# Substitutions in a minibinder against nucleoside 2-deoxyribosyltransferase

A tryptophan is the bulkiest landmark of this site on bacterial nucleoside 2-deoxyribosyltransferase, set among helices and loops that mix hydrophobic and charged side chains. The binder is a helical protein of 91 residues. All structures and binding effects here are computational predictions, with no experimental measurement behind them.

Target sequence: MKIYLAGPIFQCEDHECINWREEVKNSLDKIEVIDPMVRDYRETTNKDFKKIVESDKTEVDASDILLAYCTKPSAGTSMEVLYAWENGKKVYVITENGETSPWLLYHSHKVFKSIDEAIKYLHELSENS

Starting binder: GGSSLKMSKKEAAEMMEAFIMFLKEVMDEMEEEGESENSKEVMEMASEILQMPKSFIQSIKGMGEEVSEEAMEMFEEIFEKMFKMYMKLAQ

Backbone model:
Amino acid sequence: MKIYLAGPIFQCEDHECINWREEVKNSLDKIEVIDPMVRDYRETTNKDFKKIVESDKTEVDASDILLAYCTKPSAGTSMEVLYAWENGKKVYVITENGETSPWLLYHSHKVFKSIDEAIKYLHELSENS
Amino acid sequence: GGSSLKMSKKEAAEMMEAFIMFLKEVMDEMEEEGESENSKEVMEMASEILQMPKSFIQSIKGMGEEVSEEAMEMFEEIFEKMFKMYMKLAQ
């Protein structure tokens, strides 16, 4: 089981875009987690959005589940959610307080109110496989 | 069918602002890449979309806390166009 981590990257402090990803990766030690933040593009002097999009699409294609952290608006996260949905992947959304776009909720199979809920569910999935 | 979540005016505006920023960054990169067929097509798509999020933000200013059903249809149309451009970026 492979899980792709989708969430805001640009215009985020390190604790906004890194901490939740580290929590997921540390808590799901028997699950392969694909984290595009290993390619931290926020401070590169030569961004290449085509290559970023191509790499992210390739990693989503290789995953079984896209886990989206939707606590602040992100064009990139929204596009990745729709891409995964259109390509038959499981789409799970984390939204603190249940407040996010109805569009994103429509294009999801499960919604979690916290990172801990998502981790617990994914851990149980891995044990039953 | 079933229960649907309502989108607040604030959430809708914030998403459209994120789309505007993304579109501007894409257009800047396409100009830097020069005149490939893909870059020209993406530039045309981005420029065609750009006014839609701006117009959406203006159109909801007079609404209450939640966007109308008509505004949600416009939001969906913008989202679909953004996605088509996104899919083109890596071709």

Each variant is built on and compared with the reference, the best design up to that point. Substitutions are always in the binder, and target residues are labelled as such.

## E11→R + A18→G + M30→G

This variant is inferior to the starting design by the score. In binder helix 1, R11 replaces a like-charge pairing with a salt bridge to target E99 and also reaches target P73. Position 18 still only grazes target A75. G30, however, loses the methionine's contact with target K50, and binder E33 and N38 lose contacts with that lysine too. These losses, or the helix-weakening tendency of glycine, may outweigh the salt bridge.

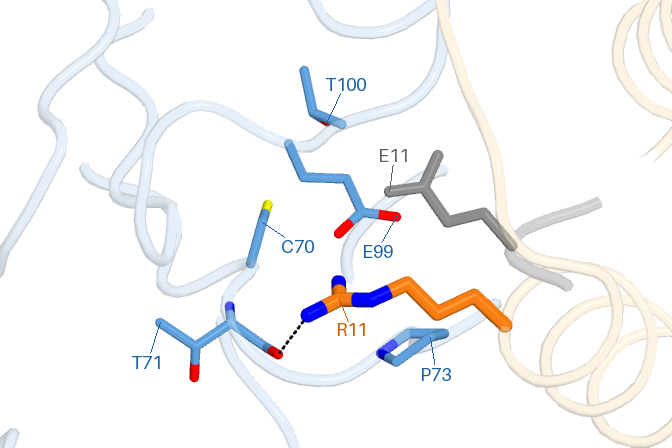
E11→R beside target P73, E99 and T100, with the old side chain gray, the new one orange and target residues blue. Only one of the repeated predictions is pictured each time, with dashes for its possible hydrogen bonds; a bond that most other predictions lack is treated as absent in the text.

## E11→V + F75→M + F79→L

The score is essentially unchanged. V11 stays against target E99 without the charge clash. In binder helix 3, position 75 loses a marginal contact with target S101, while L79 keeps target W103 but gives up target S78, M79 and L82. A gain and a loss may be cancelling. The starting design remains the reference.

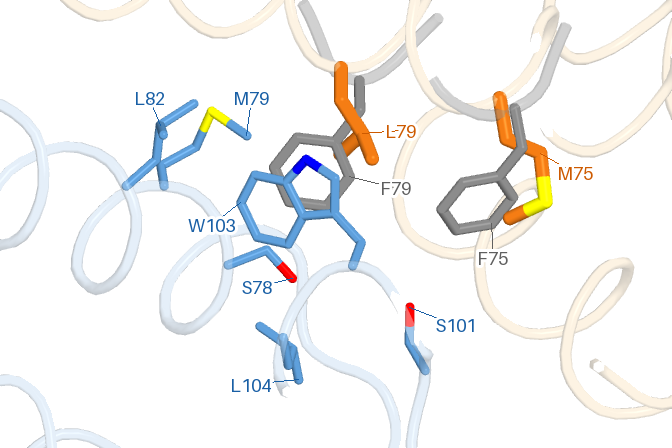
F79→L and F75→M with target S78, M79, L82, S101, W103 and L104.

## S36→H + Y86→R + L89→K

The modelled interface deteriorates severely. The variant cannot be placed reliably on the target, so its contacts are unknown. In the reference, binder S36 only brushes target K50, Y86 lies against target V53, K57 and M79, and L89 also covers target V53. Putting positive charges on a hydrophobic patch flanked by lysines is a plausible cause, though no substitution is tested alone.

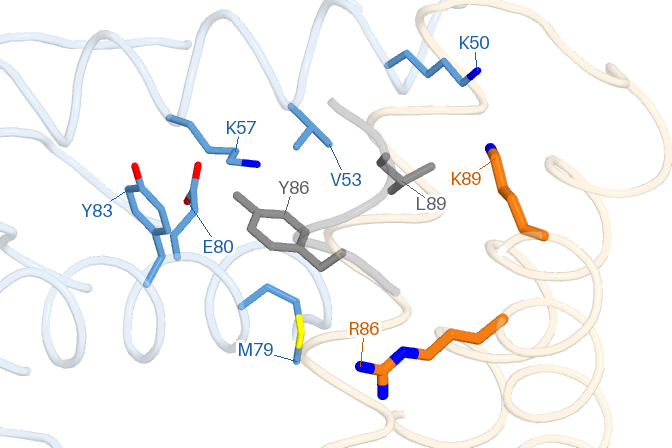
Y86→R and L89→K, with the variant laid onto the earlier design's pose, near target K50, V53, K57 and M79.

## F22→V

By the score, valine is inferior here. F22 in binder helix 1 rests on target A75, whereas V22 touches target F49 instead, as binder L89 now does too. A large ring probably fills the space over the small alanine better than a short, branched side chain. F22 stays.

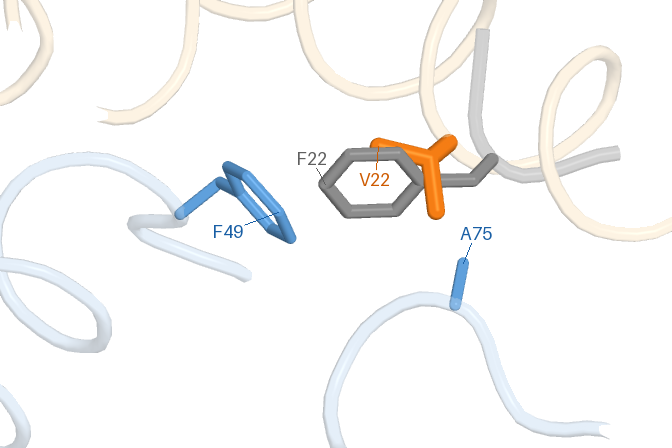
F22→V with target F49 and A75.

## E14→Q

The modelled interface improves, and this variant becomes the reference. E14 in binder helix 1 hardly reaches target P73, while Q14 settles against it. Binder E11 gains contact with target T100, including a hydrogen bond to its backbone, and binder F79 reaches target L104. Removing a charge at almost constant size may let the helix sit closer to the proline and the acidic loop nearby.

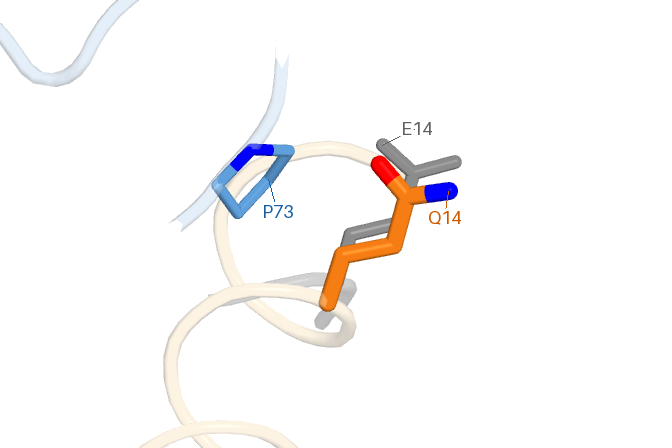
E14→Q next to target P73.

## E29→Y

The variant scores about level with the reference and is not kept. E29 in binder helix 1 touches target F49 and hydrogen-bonds to the backbone of target F49 and K50. Tyrosine spreads along target K47 to K50, exchanging those bonds for one to target D48. Elsewhere, binder F75 gains target W103, but binder E11 loses target T100 and binder V26 loses target F49. The broader contact looks like an even trade.

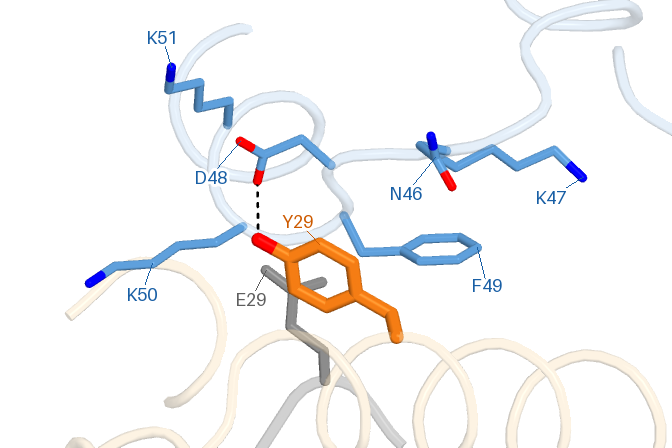
E29→Y along the target stretch from N46 to K51.

## E11→L

Leucine is superior by the score and is carried forward. E11 hydrogen-bonds to the backbone of target T100 and S101, but sits close to the like charge of target E99. L11 lies against all of these residues without the repulsion, and the backbone of binder S8 gains a hydrogen bond to target E99. Neutral bulk appears to suit this loop. The earlier arginine and valine also removed the clash, but their companion substitutions prevent a direct comparison.

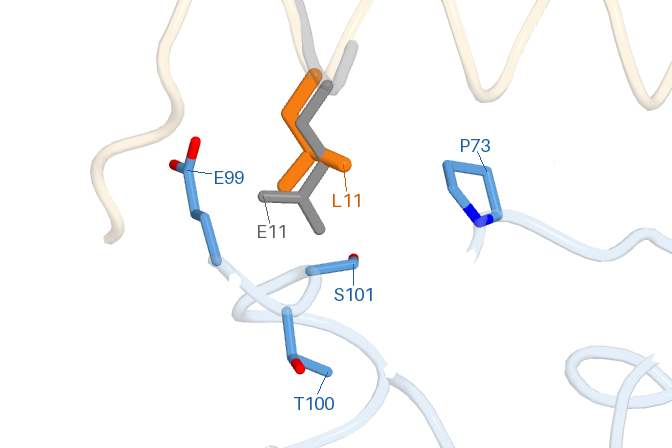
E11→L with target P73, E99, T100 and S101.

## F19→Y

The score hardly moves, so F19 stays. Either ring rests on target A75 from binder helix 1, and the added hydroxyl finds no hydrogen-bond partner on the target. At target K57, binder M87 gains a contact while binder Y86 loses a backbone hydrogen bond.

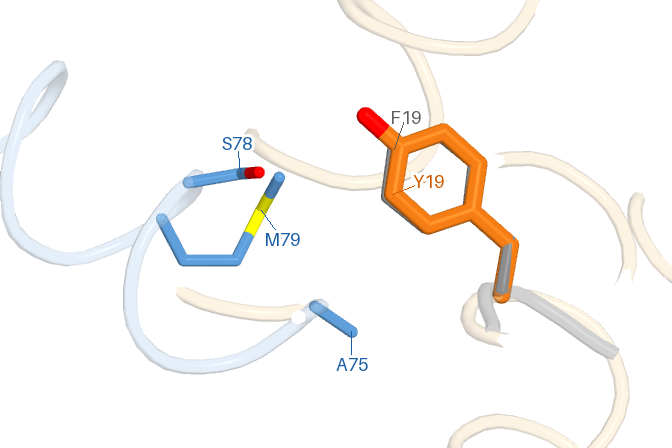
F19→Y near target A75, S78 and M79.

## F79→M + A90→G

Together these improve the modelled interface, giving a new reference. Binder F79 touches target S78, M79, L82, W103 and L104; the methionine keeps only target W103, which binder F75 now touches too. Near the binder's C-terminus, A90 lies against target V53 and E54, whereas G90 merely skims them. The contacts mostly shrink and do not explain the gain, which cannot be assigned to either substitution.

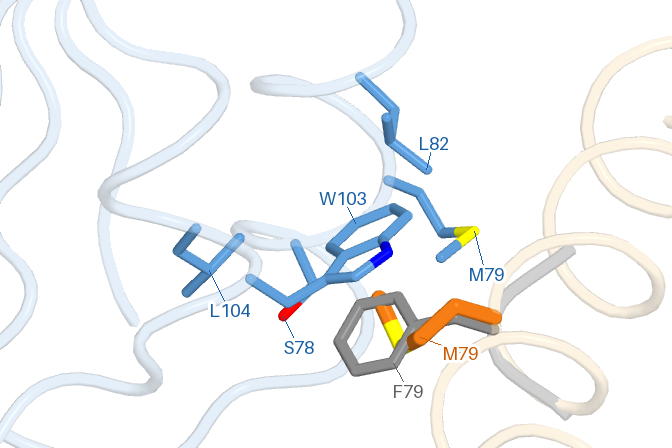
F79→M with target S78, M79, L82, W103 and L104.

## G90→Y

The variant is inferior by the score, and glycine is retained. Y90 makes firmer contact, with target E54 and K57. However, binder M87 loses its backbone hydrogen bond to target K57, binder Y86 loses target Y83, and binder N38 loses its hydrogen bond to target K50. The ring may displace the end of helix 3 from a better position.

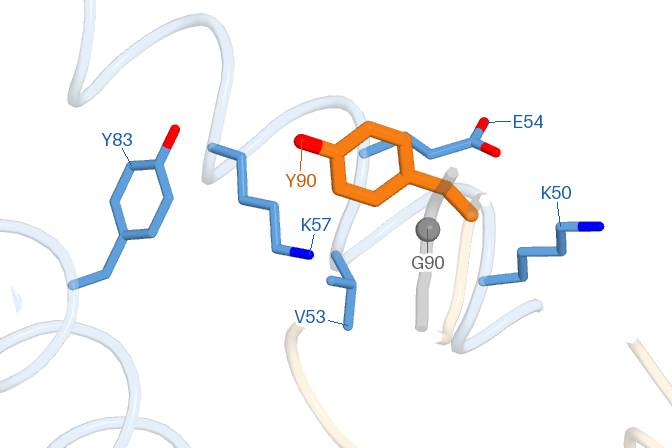
G90→Y among target K50, V53, E54, K57 and Y83.

## F83→N

With asparagine here, the modelled interface deteriorates sharply. F83 in binder helix 3 spans target M79, L82, Y83 and E86, while N83 reaches only target L82. A small polar amide probably cannot cover this largely hydrophobic helix face. Because the substitution comes alone, it is good evidence that F83 anchors the predicted complex.

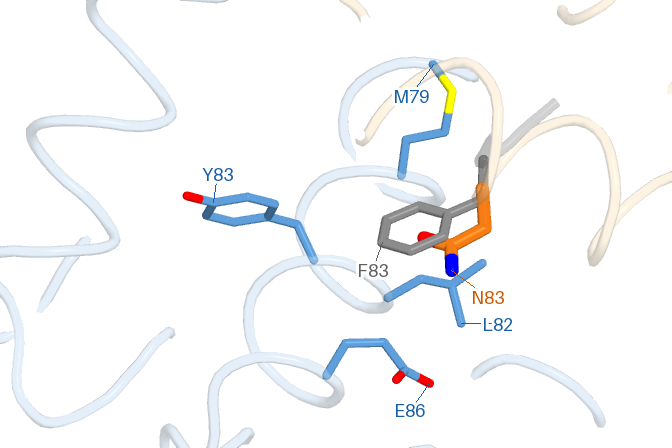
F83→N facing target M79, L82, Y83 and E86.

## M15→E + E29→S + L89→I

This combination is superior by the score and becomes the reference. Binder E15 touches target P73 as methionine did, and binder A18 now joins it. S29 keeps the contact with target F49 and the hydrogen bond to its backbone. It drops the bond to the target K50 backbone, but also the like-charge approach to target D48. I89 keeps target K50 and V53 and its own backbone hydrogen bond to target K57, while leaving target F49. Binder N38 loses its bond to target K50.

Charge relief may contribute, but tyrosine at 29 also removed the charge and brought no gain in an earlier background. The credit belongs to the set.

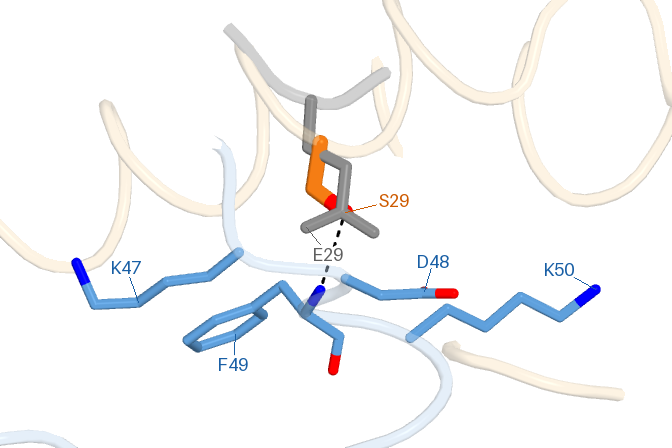
E29→S beside target K47, D48, F49 and K50.

## V26→N

The modelled interface deteriorates, so V26 stays. Both side chains touch target F49 from binder helix 1, and the contacts alone do not distinguish them. The likely difference is chemical: valine offers the ring a nonpolar surface, while asparagine brings an amide that gains no hydrogen bond to the target.

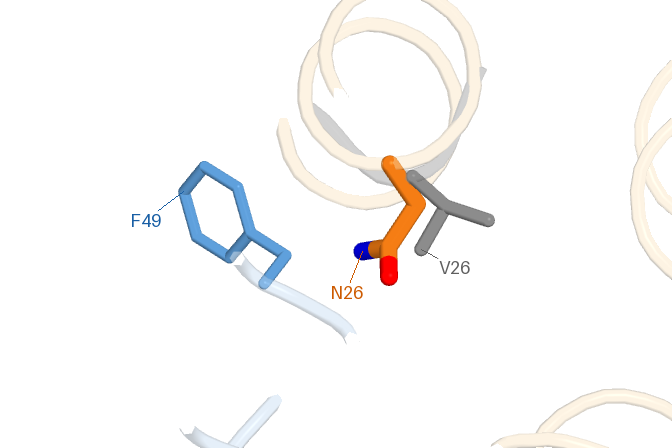
V26→N against target F49.

## S3→L

This makes no appreciable difference to the score and is not kept. Position 3 lies in the binder's N-terminal loop, where neither serine nor leucine holds a lasting contact with the target.

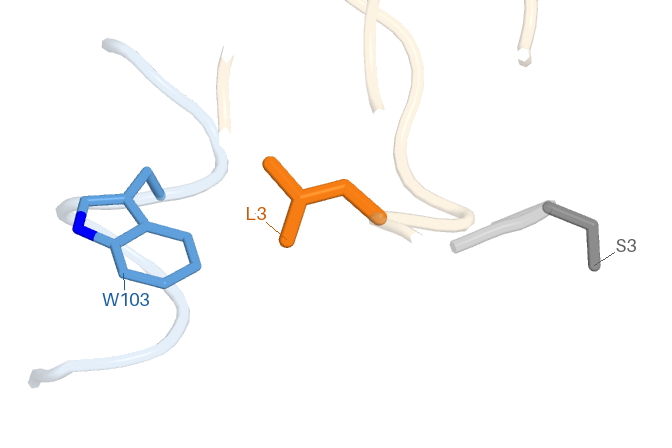
S3→L, with the old binder laid onto the new pose and target W103 drawn.

## E33→M

Methionine scores about the same as glutamate, which stays. E33 in binder helix 1 lies along target K50 and forms a salt bridge with it; M33 keeps only the packing. The bridge may add little, as is common for ion pairs exposed to water.

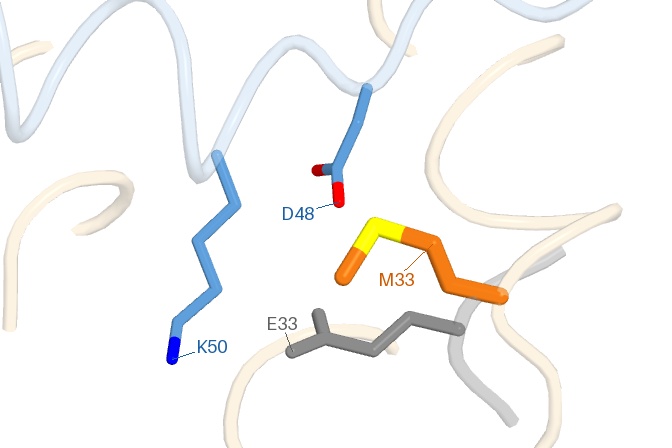
E33→M with target D48 and K50.

## S3→L + S4→G + F75→Y

The score holds steady, and the reference is unchanged. Binder L3 now reaches target Y106, position 4 stays clear of the target, and Y75 touches target W103 as phenylalanine did. Binder L5 gains target W103 and Y106, and binder E15 hydrogen-bonds to target S101. Losing the contacts of binder L11 with target T100 and binder A18 with target P73 may offset these additions.

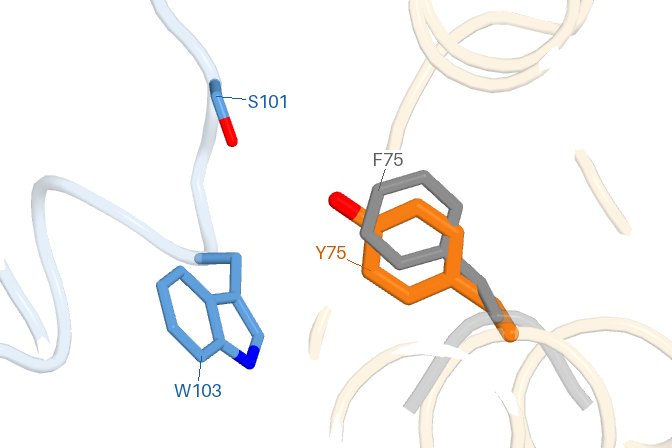
F75→Y near target S101 and W103.

## E15→N + Y86→S + M87→I

By the score, this variant is far inferior. Binder N15 still touches target P73. Binder Y86 covers target V53, K57, M79 and Y83, with a backbone hydrogen bond to target K57, but serine retains only target M79. I87 keeps target Y83 and loses its backbone bond to target K57, as does binder I89. Binder Q14 leaves target P73 and binder F83 leaves target M79, while binder E32 gains target N46. Removing the tyrosine ring is the likeliest cause, although it is not isolated.

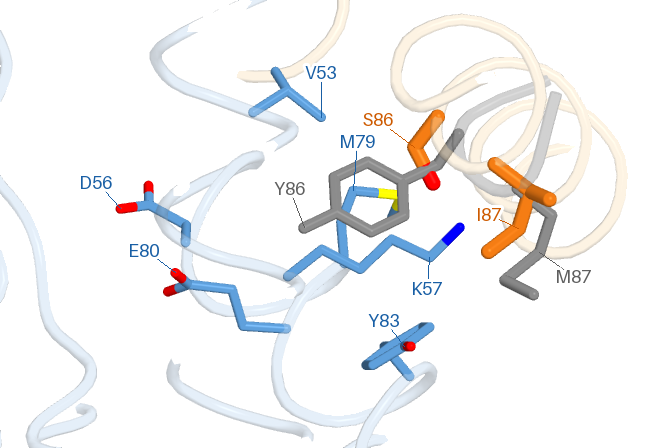
Y86→S and M87→I with target V53, D56, K57, M79, E80 and Y83.

## M21→Q + E33→M

The modelled interface neither improves nor deteriorates, and the pair is not adopted. Binder M21 rests on target Q11, which Q21 only just reaches. M33 again gives up the salt bridge while staying on target K50, and here touches target D48 too. Binder L5 gains target W103, and binder S29 bonds to the backbone of target K47. Both substituted positions seem tolerant.

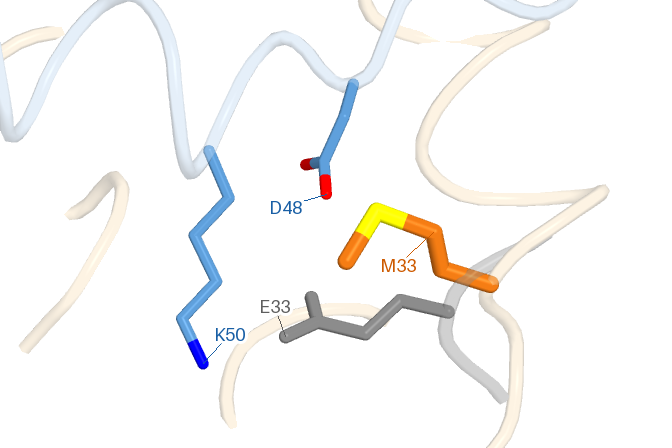
E33→M beside target D48 and K50.

## What this target wants from a binder

The best design carries E11→L + E14→Q + M15→E + E29→S + F79→M + L89→I + A90→G. It is far superior to the start by the score, and its interface is predicted with confidence.

Final binder: GGSSLKMSKKLAAQEMEAFIMFLKEVMDSMEEEGESENSKEVMEMASEILQMPKSFIQSIKGMGEEVSEEAMEMFEEIMEKMFKMYMKIGQ

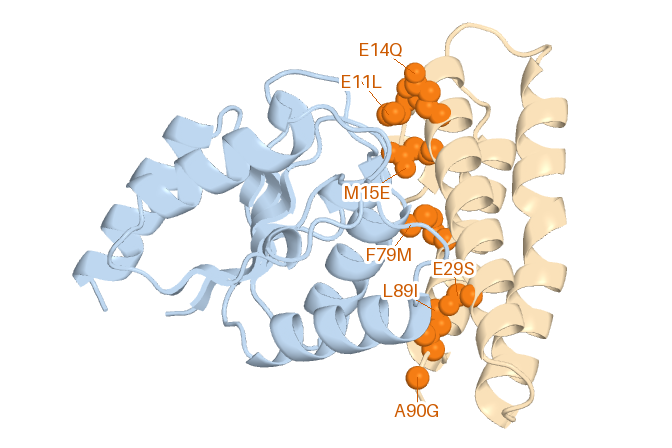
The whole final complex, with the target pale blue, the binder pale orange and side chains that differ from the start as orange spheres.

The predictions favor large aromatic side chains on binder helix 3: F83 over target M79, L82 and Y83 and, on less direct evidence, Y86 between target V53, K57 and M79. Beside them, the binder's backbone hydrogen-bonds to target K57, and position 90 does better as glycine than as tyrosine. Binder F75, E76 and M79 meet target W103.

On binder helix 1, they favor hydrophobic F22 and V26 at target A75 and F49, neutral Q14 at target P73, and L11 along the target E99 loop. Binder positions 3, 19, 21 and 33 tolerate the alternatives tried, with no predicted gain.

The models argue against shrinking the aromatic anchors, putting polar groups on hydrophobic patches, leaving a glutamate beside target E99, and probably adding positive charge near target K50 and K57. Extra contacts or a new salt bridge do not ensure better predicted binding, especially when neighboring contacts are lost.